# Reshaping a nanobody against a Serratia acyl carrier protein

The surface this nanobody covers lies mostly along the helical C-terminal stretch of an acyl carrier protein from Serratia. It begins with positively charged side chains and continues into a mix of greasy, aromatic and polar ones.

Target sequence: MQDKINEILMSCLYCDKHAIAPDKNLFIDLLVDSLALAEIIFSTSECFGFEFTEDDIDMISTVKSLYRIVASKEISMQYIDQI

Starting nanobody (VHH): QVQLVESGGGSVQAGGSLRLSCAASGSTLDDYVLAWFRQAPGKGREGVAVILVGAFYRDAVKGRFTISQDNAKNTLYLQMNSLKPEDTAMYYCAAREIGGSFGSGRIDEDFDYWGQGTQVTVSS

The two are predicted to dock like this:
């Protein structure tokens, strides 16, 4: 999961993997603008098979926040039948 | 590595309430997917509730149980209301890393860190 997200970020931001760390803020540290954010959201949605809600988008801040959003969606899709 | 210790189990009459606690040490809980599992005698271990950002519940406990975490106290909770005899089980808190794999098997196989359990007994 994290490796796929990091590849999306590297592709959208033209950076190497060493620039990507969980505590890095997408807007402040990685300088994501509205166009790059839309590309990240779209690519993440396509890769993992879910759609971001407005609440999800509001939670985006650090790289870790994106990991948490994706993991939460995967829980909903994969664990719901077993809970 | 996180260590987990459950407490708060006990015996209660049907319709009663209990709050389970799971104290964590060694790591902060916000780096983990957290869950409560339960196992009744002679039965398989089943997921009760999972929390990461949002909370997810087994149908049999929806509306009666609430999973929550207090990151300041590094503690996971399960508030259990309107308890039924069928809720009688050993309850376990469990954690897995956010970046871990989501397997195709049973949910409990995806969780690496486990407490020793706390018994809940609900009498009619």
């Amino acid at each position: 999961m994290q490796d796929k997200i990091n590849e999306i970020l590297m592709s959208c931001l033209y950076c190497d993997k060493h620039a990507i760390a969980p505590d890095k803020n997408l807007f402040i540290d990685l300088l994501v603008d509205s166009l790059a954010l839309a590309e990240i959201i779209f690519s993440t949605s396509e890769c993992f098979g879910f759609e971001f809600t407005e609440d999800d988008i509001d939670m985006i801040s650090t790289v870790k926040s994106l990991y948490r959003i994706v993991a939460s969606k995967e829980i909903s899709m994969q664990y719901i039948d077993q809970i | 590595q996180v260590q987990l210790v459950e407490s708060g189990g006990g015996s209660v009459q049907a319709g009663g309430s209990l709050r389970l606690s799971c104290a964590a040490s060694g790591s902060t809980l916000d780096d983990y997917v957290l869950a409560w599992f339960r196992q009744a005698p002679g039965k398989g271990r089943e997921g009760v509730a999972v929390i990461l950002v949002g909370a997810f519940y087994r149908d049999a406990v929806k509306g009666r149980f609430t999973i929550s975490q207090d990151n300041a106290k590094n503690t996971l909770y399960l508030q259990m209301n309107s308890l039924k005899p069928e809720d009688t089980a050993m309850y376990y808190c469990a954690a897995r890393e956010i970046g871990g794999s989501f397997g195709s098997g049973r949910i409990d196989e995806d969780f690496d860190y486990w407490g020793q359990g706390t018994q809940v007994t609900v009498s009619s």

Numbering is sequential along each chain and follows no antibody scheme. All structures here are models, and the effects on binding are computed estimates that no experiment has tested.

Initially, the nanobody's CDR1 loop forms salt bridges with target K64, CDR2 lies along the target from R68 to I83, and CDR3 gathers around target Y79 and Q82. Each round makes substitutions in the current lead, the best design so far, and is judged against it.

## Round 1: R58Y

R58Y, in CDR2, ranks lower than the starting design. The arginine hydrogen-bonds to the backbone of target Q82 and rests against target I83, whereas tyrosine only grazes them. Binder R96 also loses its hydrogen bond to target Y79. A rigid ring may fit poorly where a flexible side chain can reach.

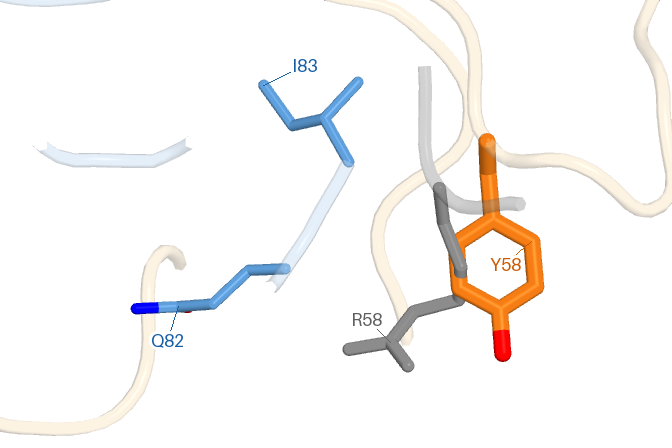
R58Y beside target Q82 and I83, with the old side chain gray, the new one orange and target residues blue. Here and below, any dashes link polar atoms that lie close in one sampled model; the discussion ignores those that don't recur across predictions.

## Round 2: V33T/V53Y/Y57I/I107Y

This combination scores far below the lead. The model cannot place the nanobody with confidence, so there are no new contacts to interpret. In the lead, binder V33 touches target I75, V53 sits against target M59, R68 and S72, and I107 meets target Y79, Q82 and I83. The bulky tyrosines might crowd their sites, but no single culprit can be identified.

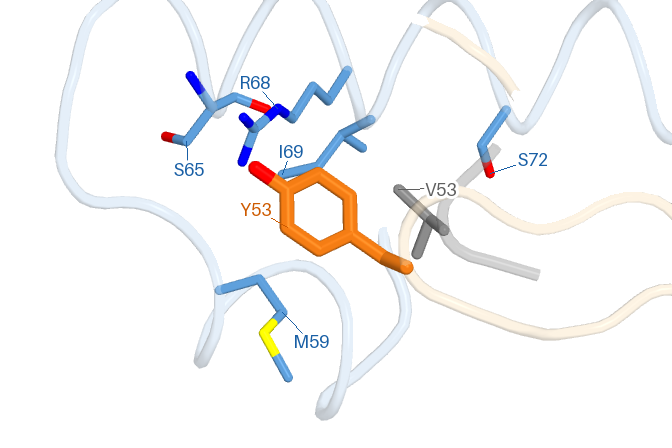
V53Y with target M59, S65, R68, I69 and S72.

## Round 3: D31Y/R106L/I107L/D110V

The modelled interaction gets weaker with these substitutions. Binder Y31 trades a salt bridge with target K64 for packing there and a hydrogen bond to target D23. Binder V110 cannot make the aspartate's hydrogen bond to target Y79. L107 preserves the isoleucine's contacts and position 106 stays peripheral, so the lost aspartates are the likelier cause.

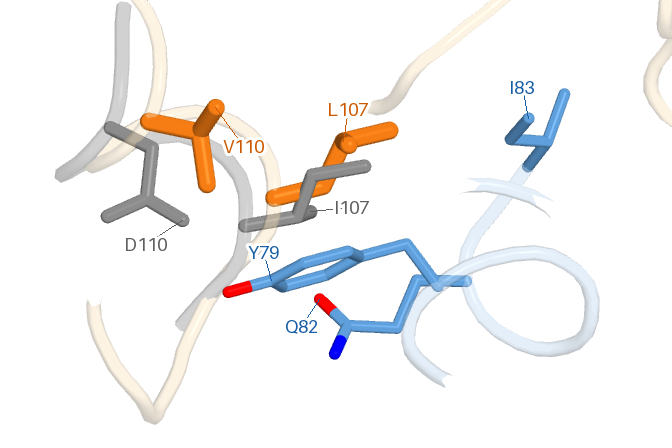
I107L and D110V near target Y79, Q82 and I83.

## Round 4: S101D

S101D, in CDR3, is predicted to strengthen binding and becomes the current lead. The serine has no stable partner, but aspartate hydrogen-bonds to the backbone of target M1, and binder G99 gains a backbone-to-backbone hydrogen bond with target Q2. Fastening the loop to the target's N-terminus apparently outweighs losing the salt bridge between binder D30 and target K64.

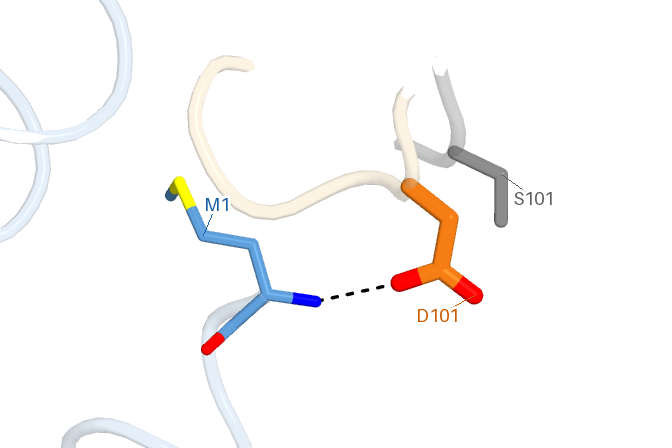
S101D next to target M1.

## Round 5: F102R

With F102R, the design ranks much lower. The CDR3 phenylalanine lies across target A71, E74, I75 and Y79. Arginine forms a salt bridge with target E74 but leaves the hydrophobic part of that patch, and the hydrogen bonds to target M1 and Q2 vanish. A new charge pair seems poor payment for the ring's packing.

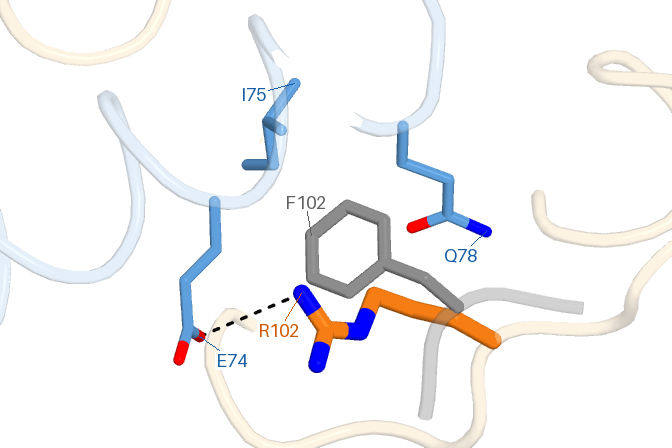
F102R with target E74, I75 and Q78, the old binder laid onto the new pose.

## Round 6: L52V

L52V scores above the lead and replaces it. The CDR2 leucine contacts target R68, A71 and I75, while the shorter valine sits against target R68 and S72. Binder D30 recovers its salt bridge with target K64, and binder G103 gains a backbone hydrogen bond to target Y79. Although some packing on target I75 is lost, the smaller side chain may let the loops settle better.

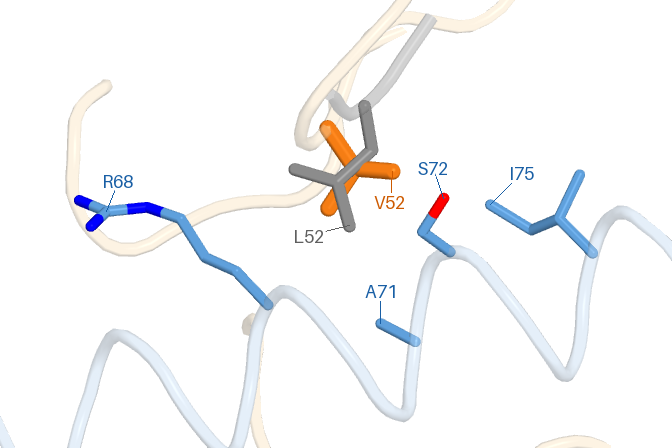
L52V among target R68, A71, S72 and I75.

## Round 7: G99L

Predicted binding weakens sharply with G99L. Leucine adds packing against target Q2 and Y67, but the glycine's backbone hydrogen bond to Q2 disappears, as does binder D30's salt bridge with target R68. Glycine allows close approaches and unusual backbone angles, and this part of CDR3 may need that freedom.

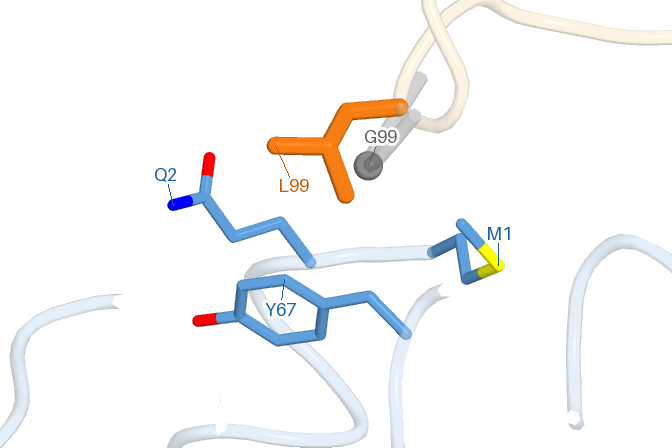
G99L beside target M1, Q2 and Y67.

## Round 8: F56L/I98F/F102W/R106Y

Together, these rank far lower than the lead. Binder L56 keeps target I75 but loses S76, F98 shifts from target Y67 toward A71, and W102 no longer covers A71. Binder Y106 remains marginal, and G99's bond to target Q2 breaks. The larger rings may displace CDR3, though their effects cannot be separated from the other changes.

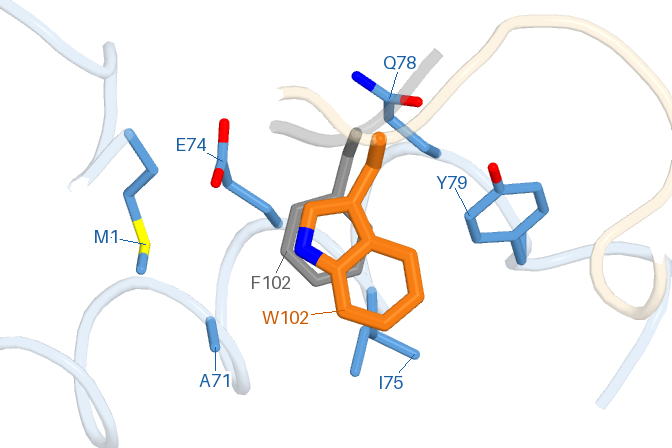
F102W with target M1, A71, E74, I75, Q78 and Y79.

## Round 9: G100S/G103S/G105R/I107L

These CDR3 substitutions make the modelled interaction stronger, and all are carried forward. Binder S100 only brushes target M1, and the backbone hydrogen bond to target Y79 passes from binder position 103 to S104. R105 and L107 retain their backbone bonds to target Q82. Such modest contact changes do not explain the gain, though replacing glycines could steady the loop.

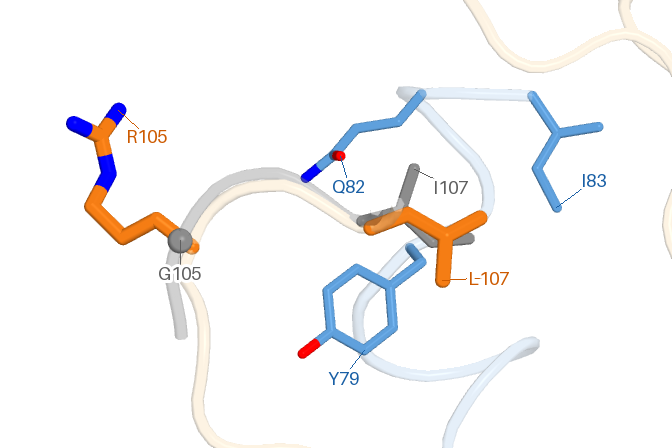
I107L and G105R near target Y79, Q82 and I83.

## Round 10: F56E/G99V/D101V/F102M

This design falls far below the new lead in score. Binder E56 exchanges broad packing on target I75, S76, I80 and I83 for a hydrogen bond to S76, and M102 loses target A71. With valines at binder 99 and 101, the hydrogen bonds to target Q2 and M1 are gone. That fits a role for the N-terminal attachment without isolating it.

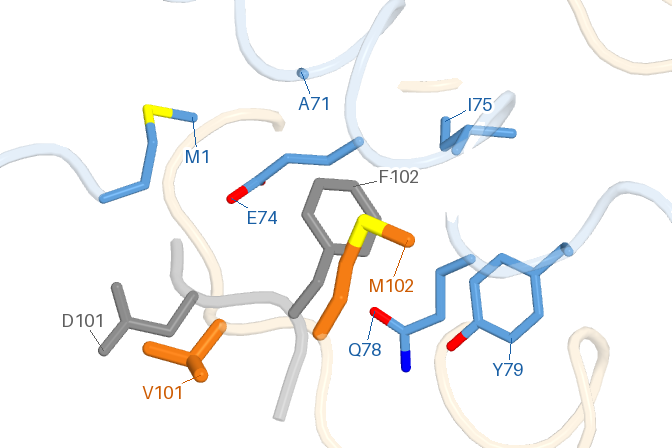
F102M and D101V with target M1, A71, E74, I75, Q78 and Y79.

## Round 11: F56Y/S104N/R105L/L107F

The set is predicted to weaken binding. Binder Y56 adds hydrogen bonding to target S72 but lets go of I83, while F107 extends to target I75. The backbone bonds from binder 104, 105 and 107 all survive. These contacts offer no clear reason for the decline, a reminder that added contacts need not improve a design.

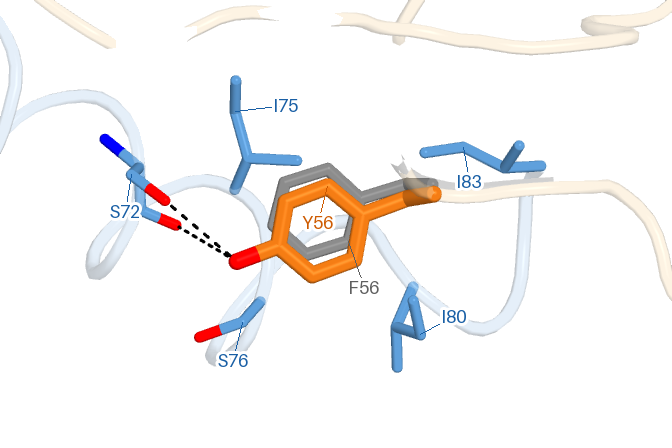
F56Y against target S72, I75, S76, I80 and I83.

## Round 12: V50L/F56N/R58G/R106E

The ranking barely moves, so the lead stays. Binder N56 keeps only target I83, G58 gives up the hydrogen bond to target Q82, and E106 remains at the edge. Binder L50 now reaches target I75, perhaps compensating. At least in this combination, neither F56 nor R58 is essential, so round 1 may reflect the tyrosine's fit more than the missing arginine.

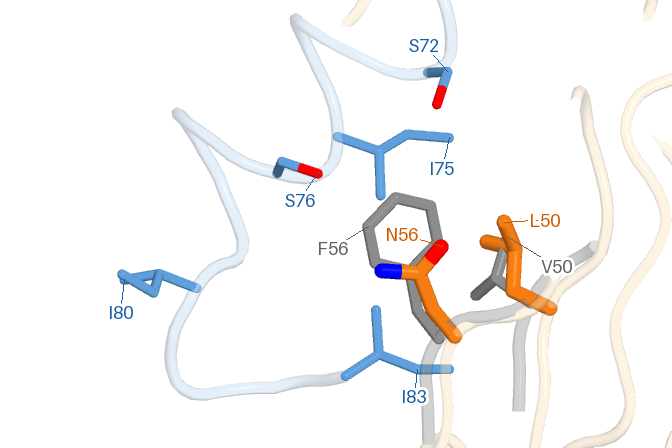
F56N and V50L with target S72, I75, S76, I80 and I83.

## Round 13: R96L/D101T/S104T/L107P

Here the modelled interaction becomes much weaker. Binder position 96 has no lasting contact before or after, but T101 loses target M1 and T104 loses target Y79. Proline lacks a backbone NH, and P107 no longer hydrogen-bonds to target Q82, although it still packs there. CDR3 thus loosens at both ends of its site, a plausible cause of the drop.

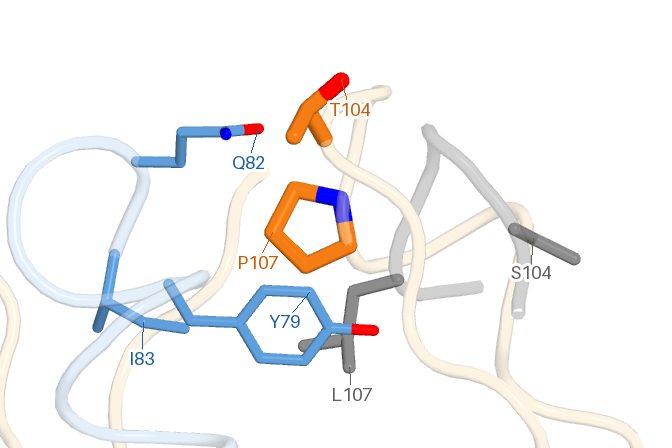
L107P and S104T near target Y79, Q82 and I83.

## Round 14: S100A/D101L/F102Y/D110M

This variant scores well below the lead, a large loss. Binder L101 and M110 replace hydrogen bonds to target M1 and Y79, respectively, with nonpolar contact. Binder Y102 largely withdraws from the phenylalanine's patch, perhaps because its hydroxyl fits badly, and A100 changes little. Any of those losses could contribute.

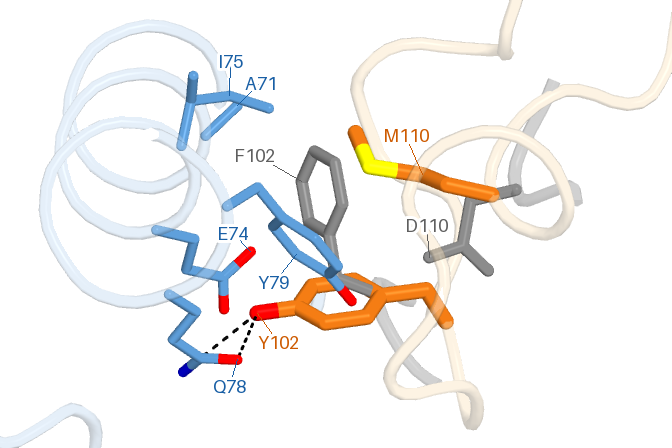
F102Y and D110M with target A71, E74, I75, Q78 and Y79.

## Round 15: D30W

D30W, in CDR1, ranks lower. Tryptophan keeps the backbone hydrogen bond to target R68 and lies against that residue, but forfeits the aspartate's salt bridges with target K64 and R68. This positive patch appears to prefer a negative partner to a large ring.

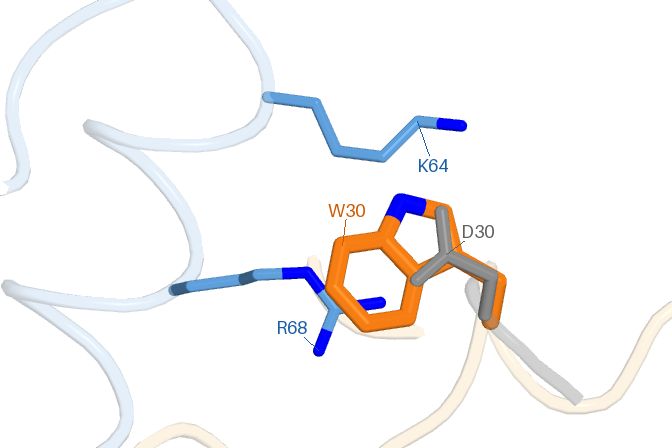
D30W facing target K64 and R68.

## Round 16: I98V

I98V leaves predicted binding essentially unchanged and is not kept. Valine touches target Y67 and R68 just as isoleucine does, so the extra carbon seems dispensable. Elsewhere, binder V52 gains a backbone hydrogen bond to target R68 and binder D30 loses its salt bridge with target K64.

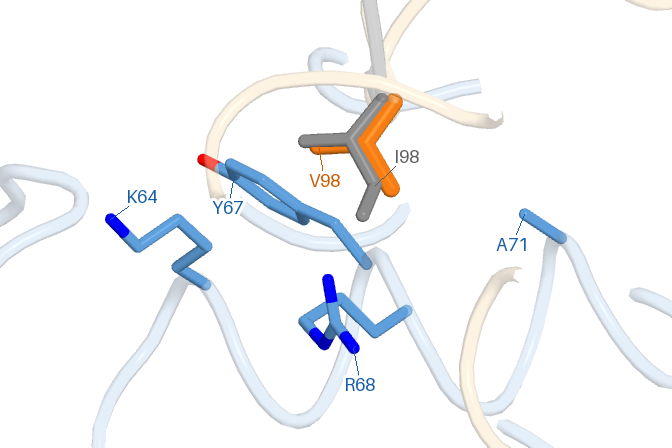
I98V with target K64, Y67, R68 and A71.

## Round 17: L29I/V33I/D59N/I98V

This group ranks higher and becomes the current lead. Binder V98 now reaches target K64 as well as Y67 and R68, while binder V52 adds target A71 and F56 adds target S72. Binder I29, I33 and N59 scarcely meet the target. Since I98V alone makes no difference, the gain probably involves these other changes, perhaps through how the loops are seated.

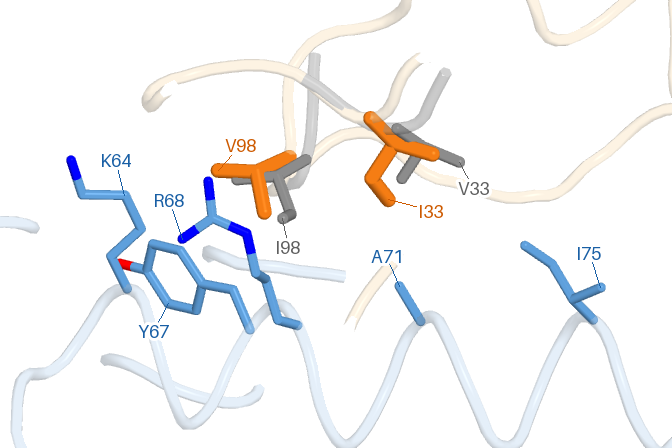
I98V and V33I near target K64, Y67, R68, A71 and I75.

## Round 18: F56M

F56M scores about level with the lead and is not adopted. Methionine holds target S72 and I75 but gives up S76, I80 and I83. As in round 12, the phenylalanine's wide footprint seems to matter less than its extent suggests.

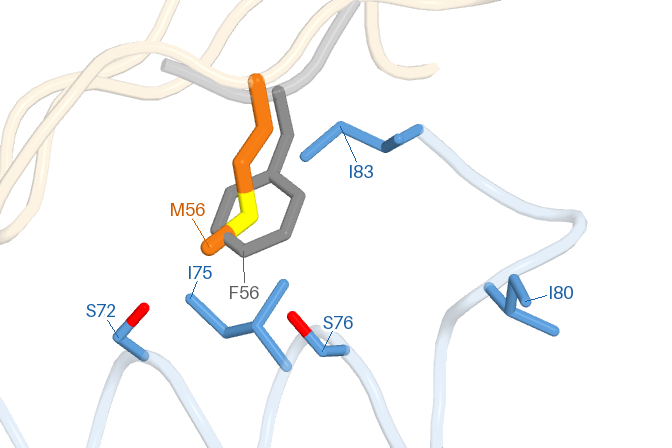
F56M with target S72, I75, S76, I80 and I83.

## Round 19: F56W/G99K/R105D/L107F

The modelled interaction weakens with this combination. Binder W56 retains only target S76 and I80, while D105 and F107 keep their backbone bonds to target Q82. Binder K99 preserves the bond to target Q2, yet D30 loses its salt bridge with target R68, as it does with leucine or valine at 99. A side chain there may shift the fit, but the cause is not isolated.

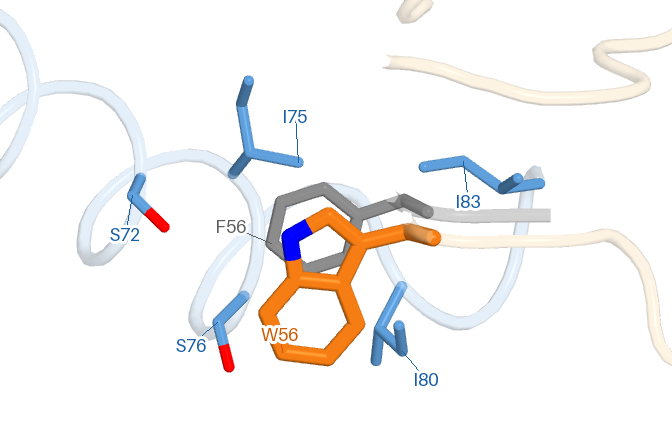
F56W beside target S72, I75, S76, I80 and I83.

## The final design

The round 17 design is the best overall. It ranks far higher than the start and has a confidently predicted interface, carrying L29I/V33I/L52V/D59N/I98V/G100S/S101D/G103S/G105R/I107L.

Final sequence: QVQLVESGGGSVQAGGSLRLSCAASGSTIDDYILAWFRQAPGKGREGVAVIVVGAFYRNAVKGRFTISQDNAKNTLYLQMNSLKPEDTAMYYCAAREVGSDFSSRRLDEDFDYWGQGTQVTVSS

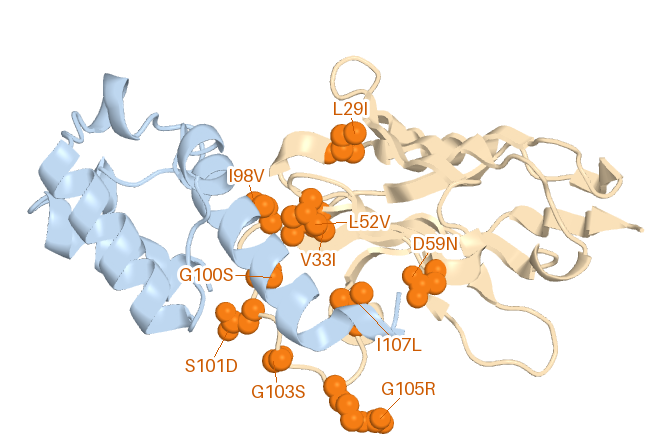
The whole final complex, with the target pale blue, the binder pale orange and side chains that differ from the start as orange spheres.

## What this target wants from a binder

At target K64 and R68, the predictions favor negative charge, supplied by binder D30 and D31, with compact hydrophobic residues nearby: valine at binder 52 and 53, and valine or isoleucine at 98. At the target's N-terminus they favor binder G99 and D101, which hydrogen-bond to the backbone of Q2 and M1.

The patch around target A71, I75 and Y79 is best served by binder F102. Target Y79 and Q82 take backbone hydrogen bonds from binder 104, 105 and 107, with leucine or isoleucine packing at 107 and D110 also bonding to Y79. Binder 56 is more tolerant, accepting methionine for phenylalanine.

The clearest things to avoid, according to the models, are leucine at binder 99, arginine at 102, tryptophan at 30 and tyrosine at 58. Replacing D101 or D110, or putting proline or an aromatic ring at 107, also looks unfavorable, though that evidence comes only from combined substitutions.